Student: The target is a YdhG-like domain-containing protein from bacteria, and the binder is a nanobody, numbered straight along its chain.
Target sequence: MKYDITTVEDYLAALPASRRESMNRLRSIFLANLPEGLVETFRYGMISYEIPHEIYPAGYNVNPKIGVPFLSLASQKNFIGVYYVGLMVKPDVLKWFEDSYAKVVPTKIDRGKSCIRLKKQADIPYDLIKELCGKLSIEDYLVIYEKWKITKKNNK
Starting binder: QVQLQESGGGLVQAGGSLRLSCAASGIIFSNDFLAWYRQTPGKQRERIAIITSGGLAFYVDSVKGRFTISRDDAKNTMYLQMNSLIPEDTAVYYCNLIRTRNGKATQFWGRGTQVTVSS

Folding the sequences together gives this model.
Amino acid sequence: MKYDITTVEDYLAALPASRRESMNRLRSIFLANLPEGLVETFRYGMISYEIPHEIYPAGYNVNPKIGVPFLSLASQKNFIGVYYVGLMVKPDVLKWFEDSYAKVVPTKIDRGKSCIRLKKQADIPYDLIKELCGKLSIEDYLVIYEKWKITKKNNK
Amino acid sequence: QVQLQESGGGLVQAGGSLRLSCAASGIIFSNDFLAWYRQTPGKQRERIAIITSGGLAFYVDSVKGRFTISRDDAKNTMYLQMNSLIPEDTAVYYCNLIRTRNGKATQFWGRGTQVTVSS
């Protein structure tokens, strides 16, 4: 990027035309379907949905000045990335998503540990991603997150 | 108009207990997060407890084990049970409602209720 982008709106407006429709549609799905309590911000070059300090004052363990990341959305060079903690912390959600993806997308899922890589925009399973938004509550994640923090502290 | 009204404050001896209530009007508790703050003169307002829409509670260390936040959505009321009170708990206590919409959080505040803990 040639200039500083600090808002989601400016980020979306600066995207190539080929990415703009898909990114706006995914953003609309997340705003409407992610659990209540999340705030949208632009952080580290991504649209970020975070548990804010108003809800969780300790903040993110890695950088307490920011909220706890829950889902991020980014237009990367070769794919649209959806980075979702539920894929990492909920094996049943991961398995369900992979099985469901195989039923509606003709190509193999491309994913990392917490990441779905959406390479072909025509293949984006919007309805499945909408359903994914309901698979982890803020409450469930905070319980897991607190346990993880305790385990990490005890292993230091 | 949204109004939050605290009650149950007052004077209590150290070691004693109080139960604060926060009743809402102009808004109905739903998928909201509810919190208690307190403030002593000359200091910044401190969040001491929060309860999620699903009933999960978090506390700061200074009140953990002594205070219990709860909610009764049918009565549109939140509570703070305060046990084993110490003089350092003396403060104005505020209730707080946090509602998100379109990725933005909006806060509503009560007017506060005084709690005074004498030695």
Where do the structures and the verdicts on binding come from?

Tutor: All of it is computed: models generated the complexes, and the effects on binding were predicted by scoring those modelled interfaces, so nothing here was measured and real binding remains unknown.

Student: First trial. If G to T at position 103, in CDR3, went into the binder, would the complex with the target be more or less stable?

Tutor: Less stable, by prediction, so the starting design stays the running best. Neither G103 nor T103 comes with a trustworthy modelled pose, so there are no contacts to explain the drop. In general, threonine adds a side chain where glycine has none and makes the backbone less flexible.

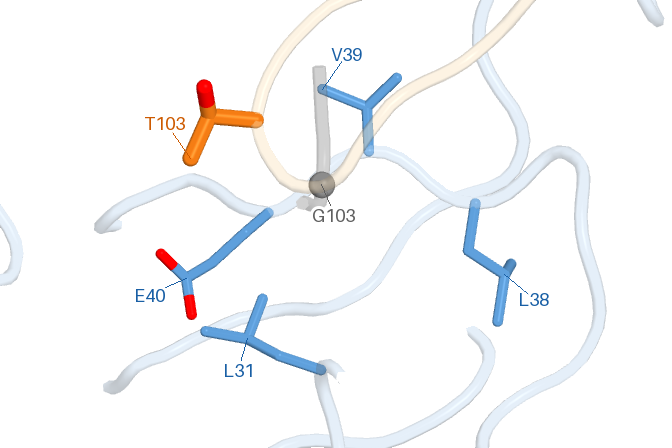
Close-up of G to T at position 103, with the old side chain in gray, the new one in orange and target residues L31, L38, V39 and E40 in blue. These views use one predicted model apiece and draw its polar contacts as dashes; the text follows the consensus of the predictions, so the two can differ.

Student: So if I introduce I to N at position 98, also in CDR3, does binding go down?

Tutor: Yes, it is predicted to drop, and the starting design is kept. The edit trades a greasy side chain for a polar one. Again the model settles on no reliable pose before or after, so the contacts can't say why that hurts.

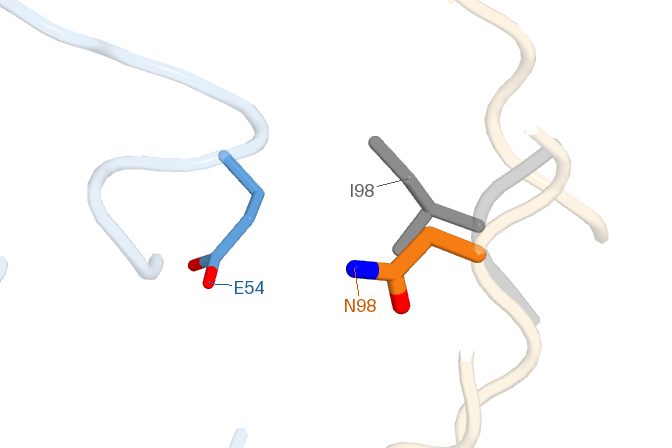
Close-up of I to N at position 98, with target residue E54.

Student: Hey, three edits together: F to Y at position 33 in CDR1, plus T to H at position 52 and G to V at position 54 in CDR2. Good idea or bad idea for binding?

Tutor: Bad idea; predicted binding drops, and the running best doesn't change. Tyrosine adds a hydroxyl to the ring, histidine brings a larger ring, and valine puts a greasy branch where there was no side chain. Without a dependable pose for either version, the blame can't be divided among them.

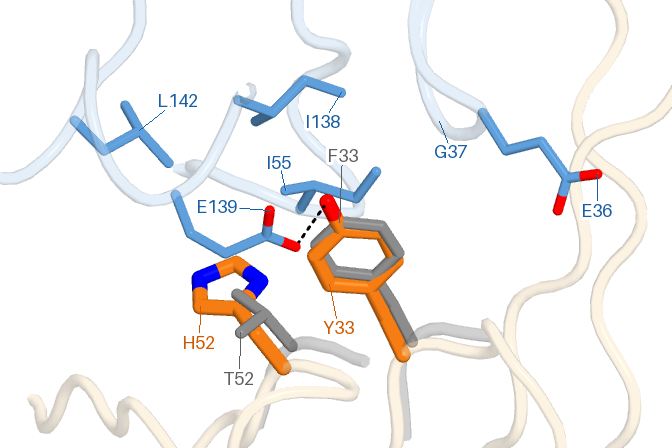
Close-up of F to Y at position 33 and T to H at position 52, with target residues E36, G37, I55, I138, E139 and L142.

Student: What is the impact of T to D at position 52, on its own, on the binding strength of this binder?

Tutor: Predicted binding strength decreases, so T52 stays. Aspartate brings a negative charge in place of a neutral hydroxyl. The modelled pose is uncertain on both sides of the edit, so which target residue would feel that charge is an open question.

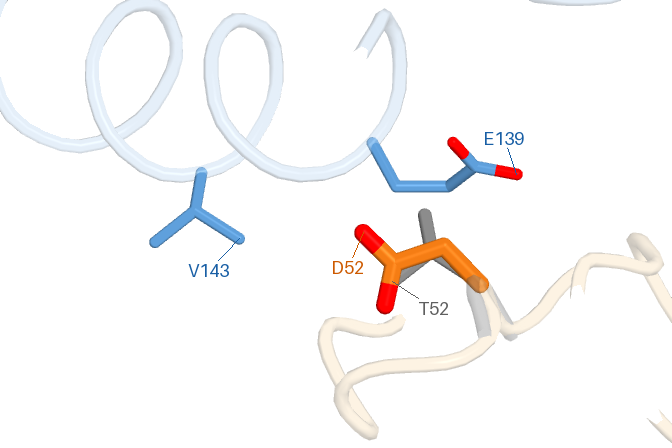
Close-up of T to D at position 52, the old binder laid onto the new pose, with target residues E139 and V143.

Student: Does G to T at position 54, in CDR2, make this a weaker binder of the target?

Tutor: Yes, weaker, according to the prediction, and G54 is kept. Threonine is small, neutral and polar. No confident contacts are modelled for it or for the glycine, so the result goes unexplained.

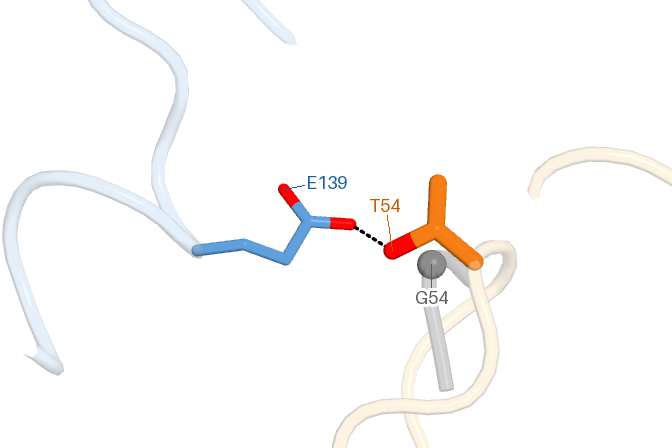
Close-up of G to T at position 54, with target residue E139.

Student: Same position, different residue. Does the G to R variant at position 54 bind the target more tightly than the running best?

Tutor: Yes, much more tightly, by prediction, and it becomes the running best. The glycine had no reliable pose, whereas R54 is modelled with a hydrogen bond to the target's S137 while lying against the target's E139. A likely reason is charge: arginine is positive and E139 is negative, a match that neither glycine nor threonine can offer.

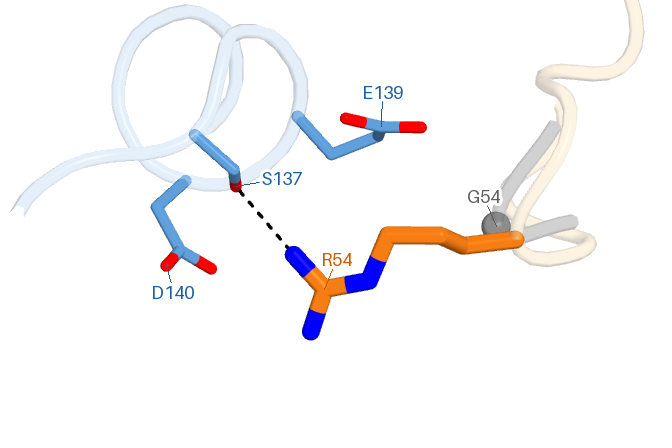
Close-up of G to R at position 54, with target residues S137, E139 and D140.

Student: With R54 in place, take L to I at position 56 in CDR2, with N to D at position 102 and Q to G at position 107 in CDR3. Would the complex be more or less stable?

Tutor: Less stable, the prediction says, so none of the three is carried forward. I56 still rests on the target's E139, as L56 did, and D102 only grazes the target's L31, just like N102. Q107 had packed against the target's E54, and G107 has no steady contact. The binder's F33 does gain packing on E36. The lost Q107 contact is the clearest change, but the edits came together, so it can't be held responsible.

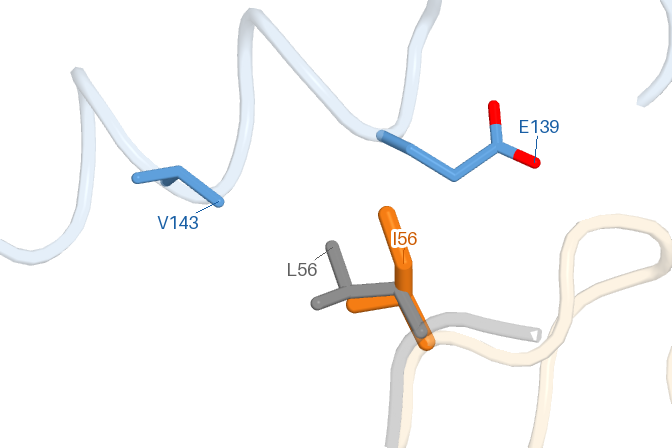
Close-up of L to I at position 56, with target residues E139 and V143.

Student: So if I introduce F to M at position 58, in CDR2, does binding go down?

Tutor: No, it is predicted to go up, and M58 joins the running best. The contacts don't make the reason obvious. F58 packed on the target's L142, while M58 touches L142 and I55 only lightly. Elsewhere, the binder's F33 now packs on E36, but whether that accounts for the gain is unclear.

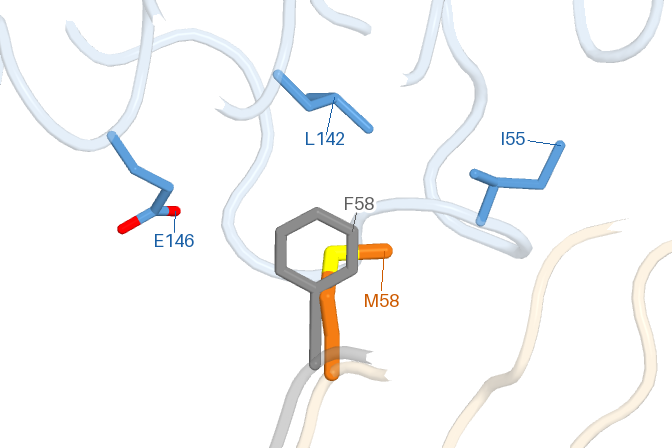
Close-up of F to M at position 58, with target residues I55, L142 and E146.

Student: Hey, A to L at position 105, in CDR3: good idea or bad idea for binding?

Tutor: Good idea; predicted affinity rises, and L105 is carried forward. A105 made only slight contact with the target's V39, whereas L105 packs on V39, P52 and E54. The probable reason is size: the larger greasy side chain covers more of the target's surface. The binder's L56 also picks up V143, while Q107 gives up its packing on E54, a loss the design evidently tolerates.

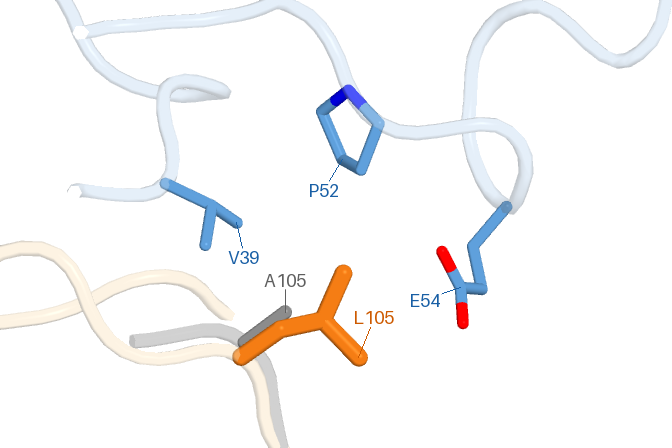
Close-up of A to L at position 105, with target residues V39, P52 and E54.

Student: What do S to Y at position 53 in CDR2, I to N at position 98 and G to V at position 103, both in CDR3, do together to binding strength?

Tutor: Predicted binding strength decreases, and the running best stands. Two edits gain contacts: Y53 hydrogen-bonds to the target's E139 and packs on it, where S53 hardly reached it, and V103 packs on L38, V39, E40 and Y49 while keeping the backbone-to-backbone hydrogen bond that G103 makes with E40. N98, though, only grazes E54, where I98 packed on E54 and I55. L105 also loses V39, and F33 loses I138. Polar asparagine is probably a poor stand-in for isoleucine beside I55, but the trial doesn't separate the three edits.

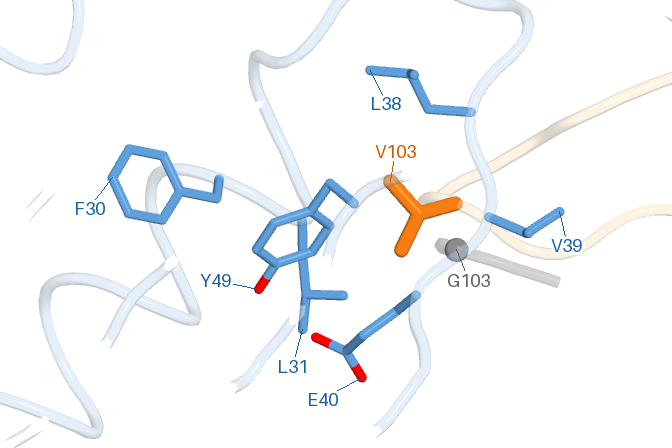
Close-up of G to V at position 103, with target residues F30, L31, L38, V39, E40 and Y49.

Student: Does combining N to G at position 31 and F to A at position 33, both in CDR1, with T to I at position 100 in CDR3 make this a weaker binder?

Tutor: No, a stronger one, by prediction, and all three edits enter the running best. CDR1 gives up contact: N31 hydrogen-bonded to the target's E36 and packed on it, while G31 barely meets it, and F33's packing on E36, G37, I55 and I138 shrinks to A33 on I55. In CDR3, T100 packed on G37 and hydrogen-bonded to its backbone; I100 packs on G37, L38, V39 and P52. That greasy contact may outweigh the losses, though no single edit can be given the credit.

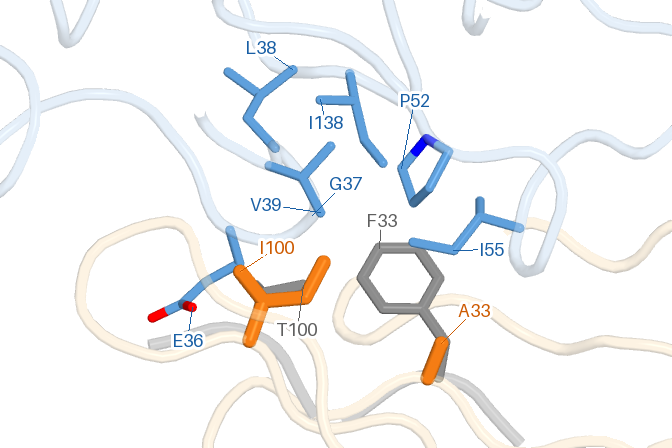
Close-up of T to I at position 100 and F to A at position 33, with target residues E36, G37, L38, V39, P52, I55 and I138.

Student: With respect to the target, does the I to Y variant at position 100 bind more tightly than the running best?

Tutor: No; predicted binding is far weaker, and I100 stays. The isoleucine's packing on G37, L38, V39 and P52 gives way to no dependable pose at all. Tyrosine is bulkier and carries a polar hydroxyl, so it may not suit the spot that isoleucine fills.

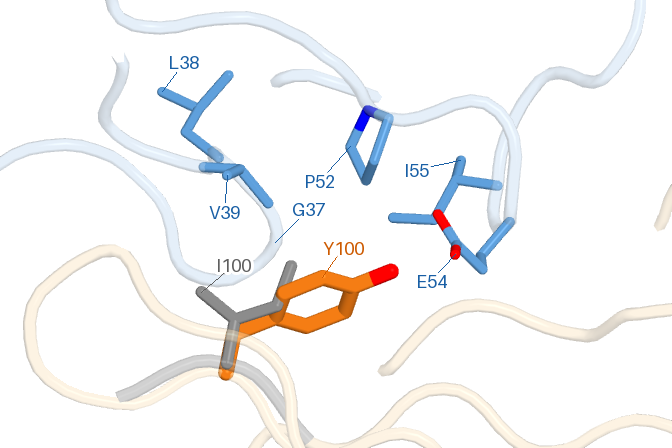
Close-up of I to Y at position 100, with target residues G37, L38, V39, P52, E54 and I55.

Student: And if I to R went in at position 100 instead, would the complex be more or less stable?

Tutor: Far less stable, by prediction, so I100 is kept again. The modelled binder shifts to a different pose, in which R100 holds no steady contact with the target. Arginine's charge is probably unwelcome among greasy neighbors such as L38, V39 and P52.

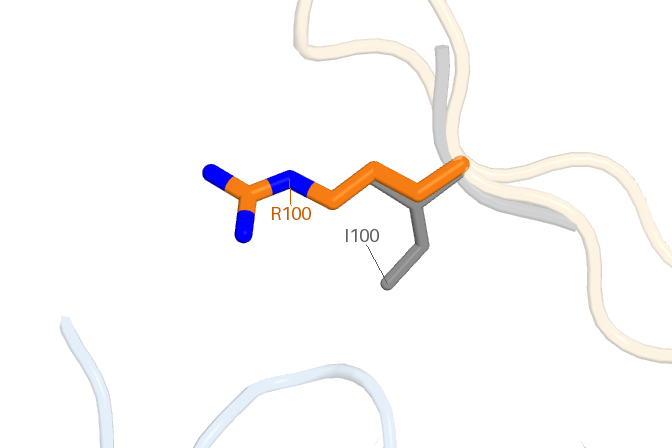
Close-up of I to R at position 100, the old binder laid onto the new pose, with no target residue close enough to be drawn.

Student: So if I introduce N to R at position 102, in CDR3, does binding go down?

Tutor: No, it is predicted to hold about steady, and with no gain to speak of, N102 stays. R102 packs on the target's L31, which N102 scarcely meets, and the binder's S53 gains a hydrogen bond to E36. Those extra contacts don't translate into a better prediction, and the model doesn't show why.

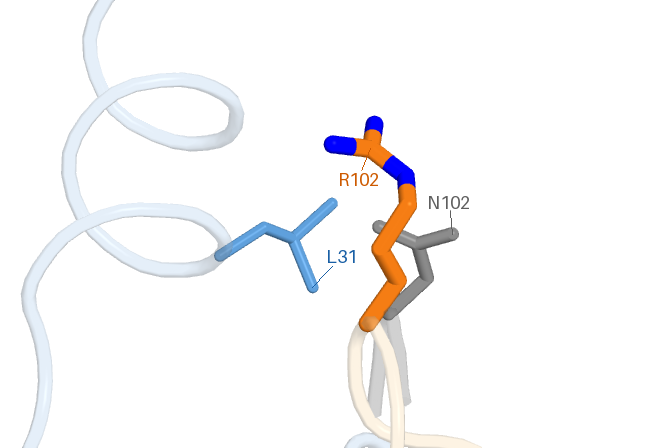
Close-up of N to R at position 102, with target residue L31.

Student: Hey, G to Y at position 31 in CDR1, L to F at position 56 in CDR2 and R to M at position 101 in CDR3: good idea or bad idea for binding?

Tutor: Bad idea; predicted binding drops, and the running best is unchanged. Y31 packs on the target's E36, which G31 barely meets. F56 keeps E139 but swaps L142 for V143, and M101 loses R101's faint contact with E36. Meanwhile R54 gains a salt bridge with E139 but loses its backbone hydrogen bond to the same residue. The contacts point both ways, so no one edit can be singled out.

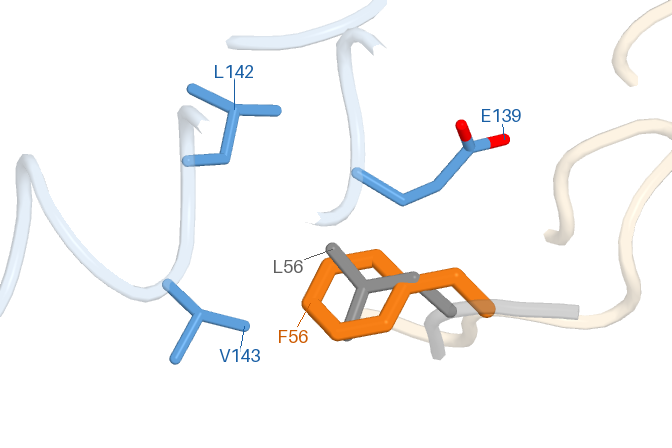
Close-up of L to F at position 56, with target residues E139, L142 and V143.

Student: Which design comes out on top overall?

Tutor: The one that came out of the trial of G31, A33 and I100. It also carries R54, M58 and L105, and it is predicted to bind far better than the starting binder.
Final binder: QVQLQESGGGLVQAGGSLRLSCAASGIIFSGDALAWYRQTPGKQRERIAIITSRGLAMYVDSVKGRFTISRDDAKNTMYLQMNSLIPEDTAVYYCNLIRIRNGKLTQFWGRGTQVTVSS

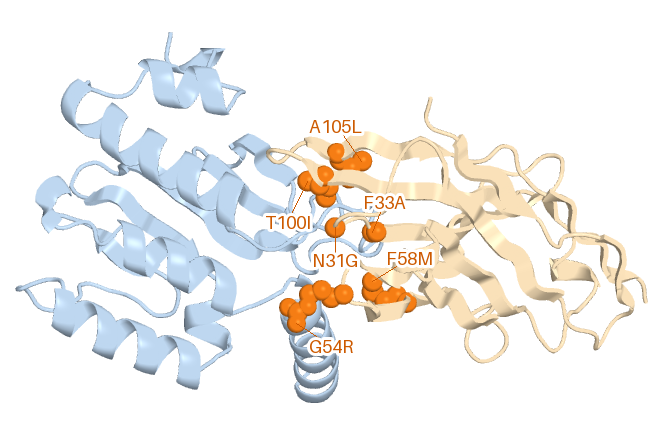
The whole final complex, with the target in pale blue, the binder in pale orange and the side chains that differ from the start as orange spheres.

Student: So what does this target want from a binder?

Tutor: The predictions favor two kinds of contact. Around the target's S137 and E139, CDR2 does best with a positive, hydrogen-bonding side chain at position 54: arginine brought a large gain, threonine fell short, and valine lost in company. Next to it, T52 hydrogen-bonds to E139 in the final model. Aspartate there did worse, as expected if two negative charges repel, and histidine lost alongside other edits.

The second is a greasy patch for CDR3. Position 105 favors leucine, which packs on V39, P52 and E54. Position 100 favors isoleucine over tyrosine or arginine, both of which cost a great deal, though its advantage over threonine was never tested alone. Position 98 also looks best left as isoleucine, since asparagine lost both alone and in company.

Keep G103, whose backbone bonds with that of E40: threonine lost alone, and valine lost in a group. At position 56, leucine packs on E139 and L142; isoleucine and phenylalanine both came in losing groups, so the case for it is weaker. M58 is favored over phenylalanine for reasons the contacts leave unclear. In CDR1, small residues at 31 and 33 arrived with a gain, but their own share is unknown.

Above all, avoid polar or charged side chains against the greasy patch and negative ones near E139, and don't count on extra contacts alone to improve the prediction.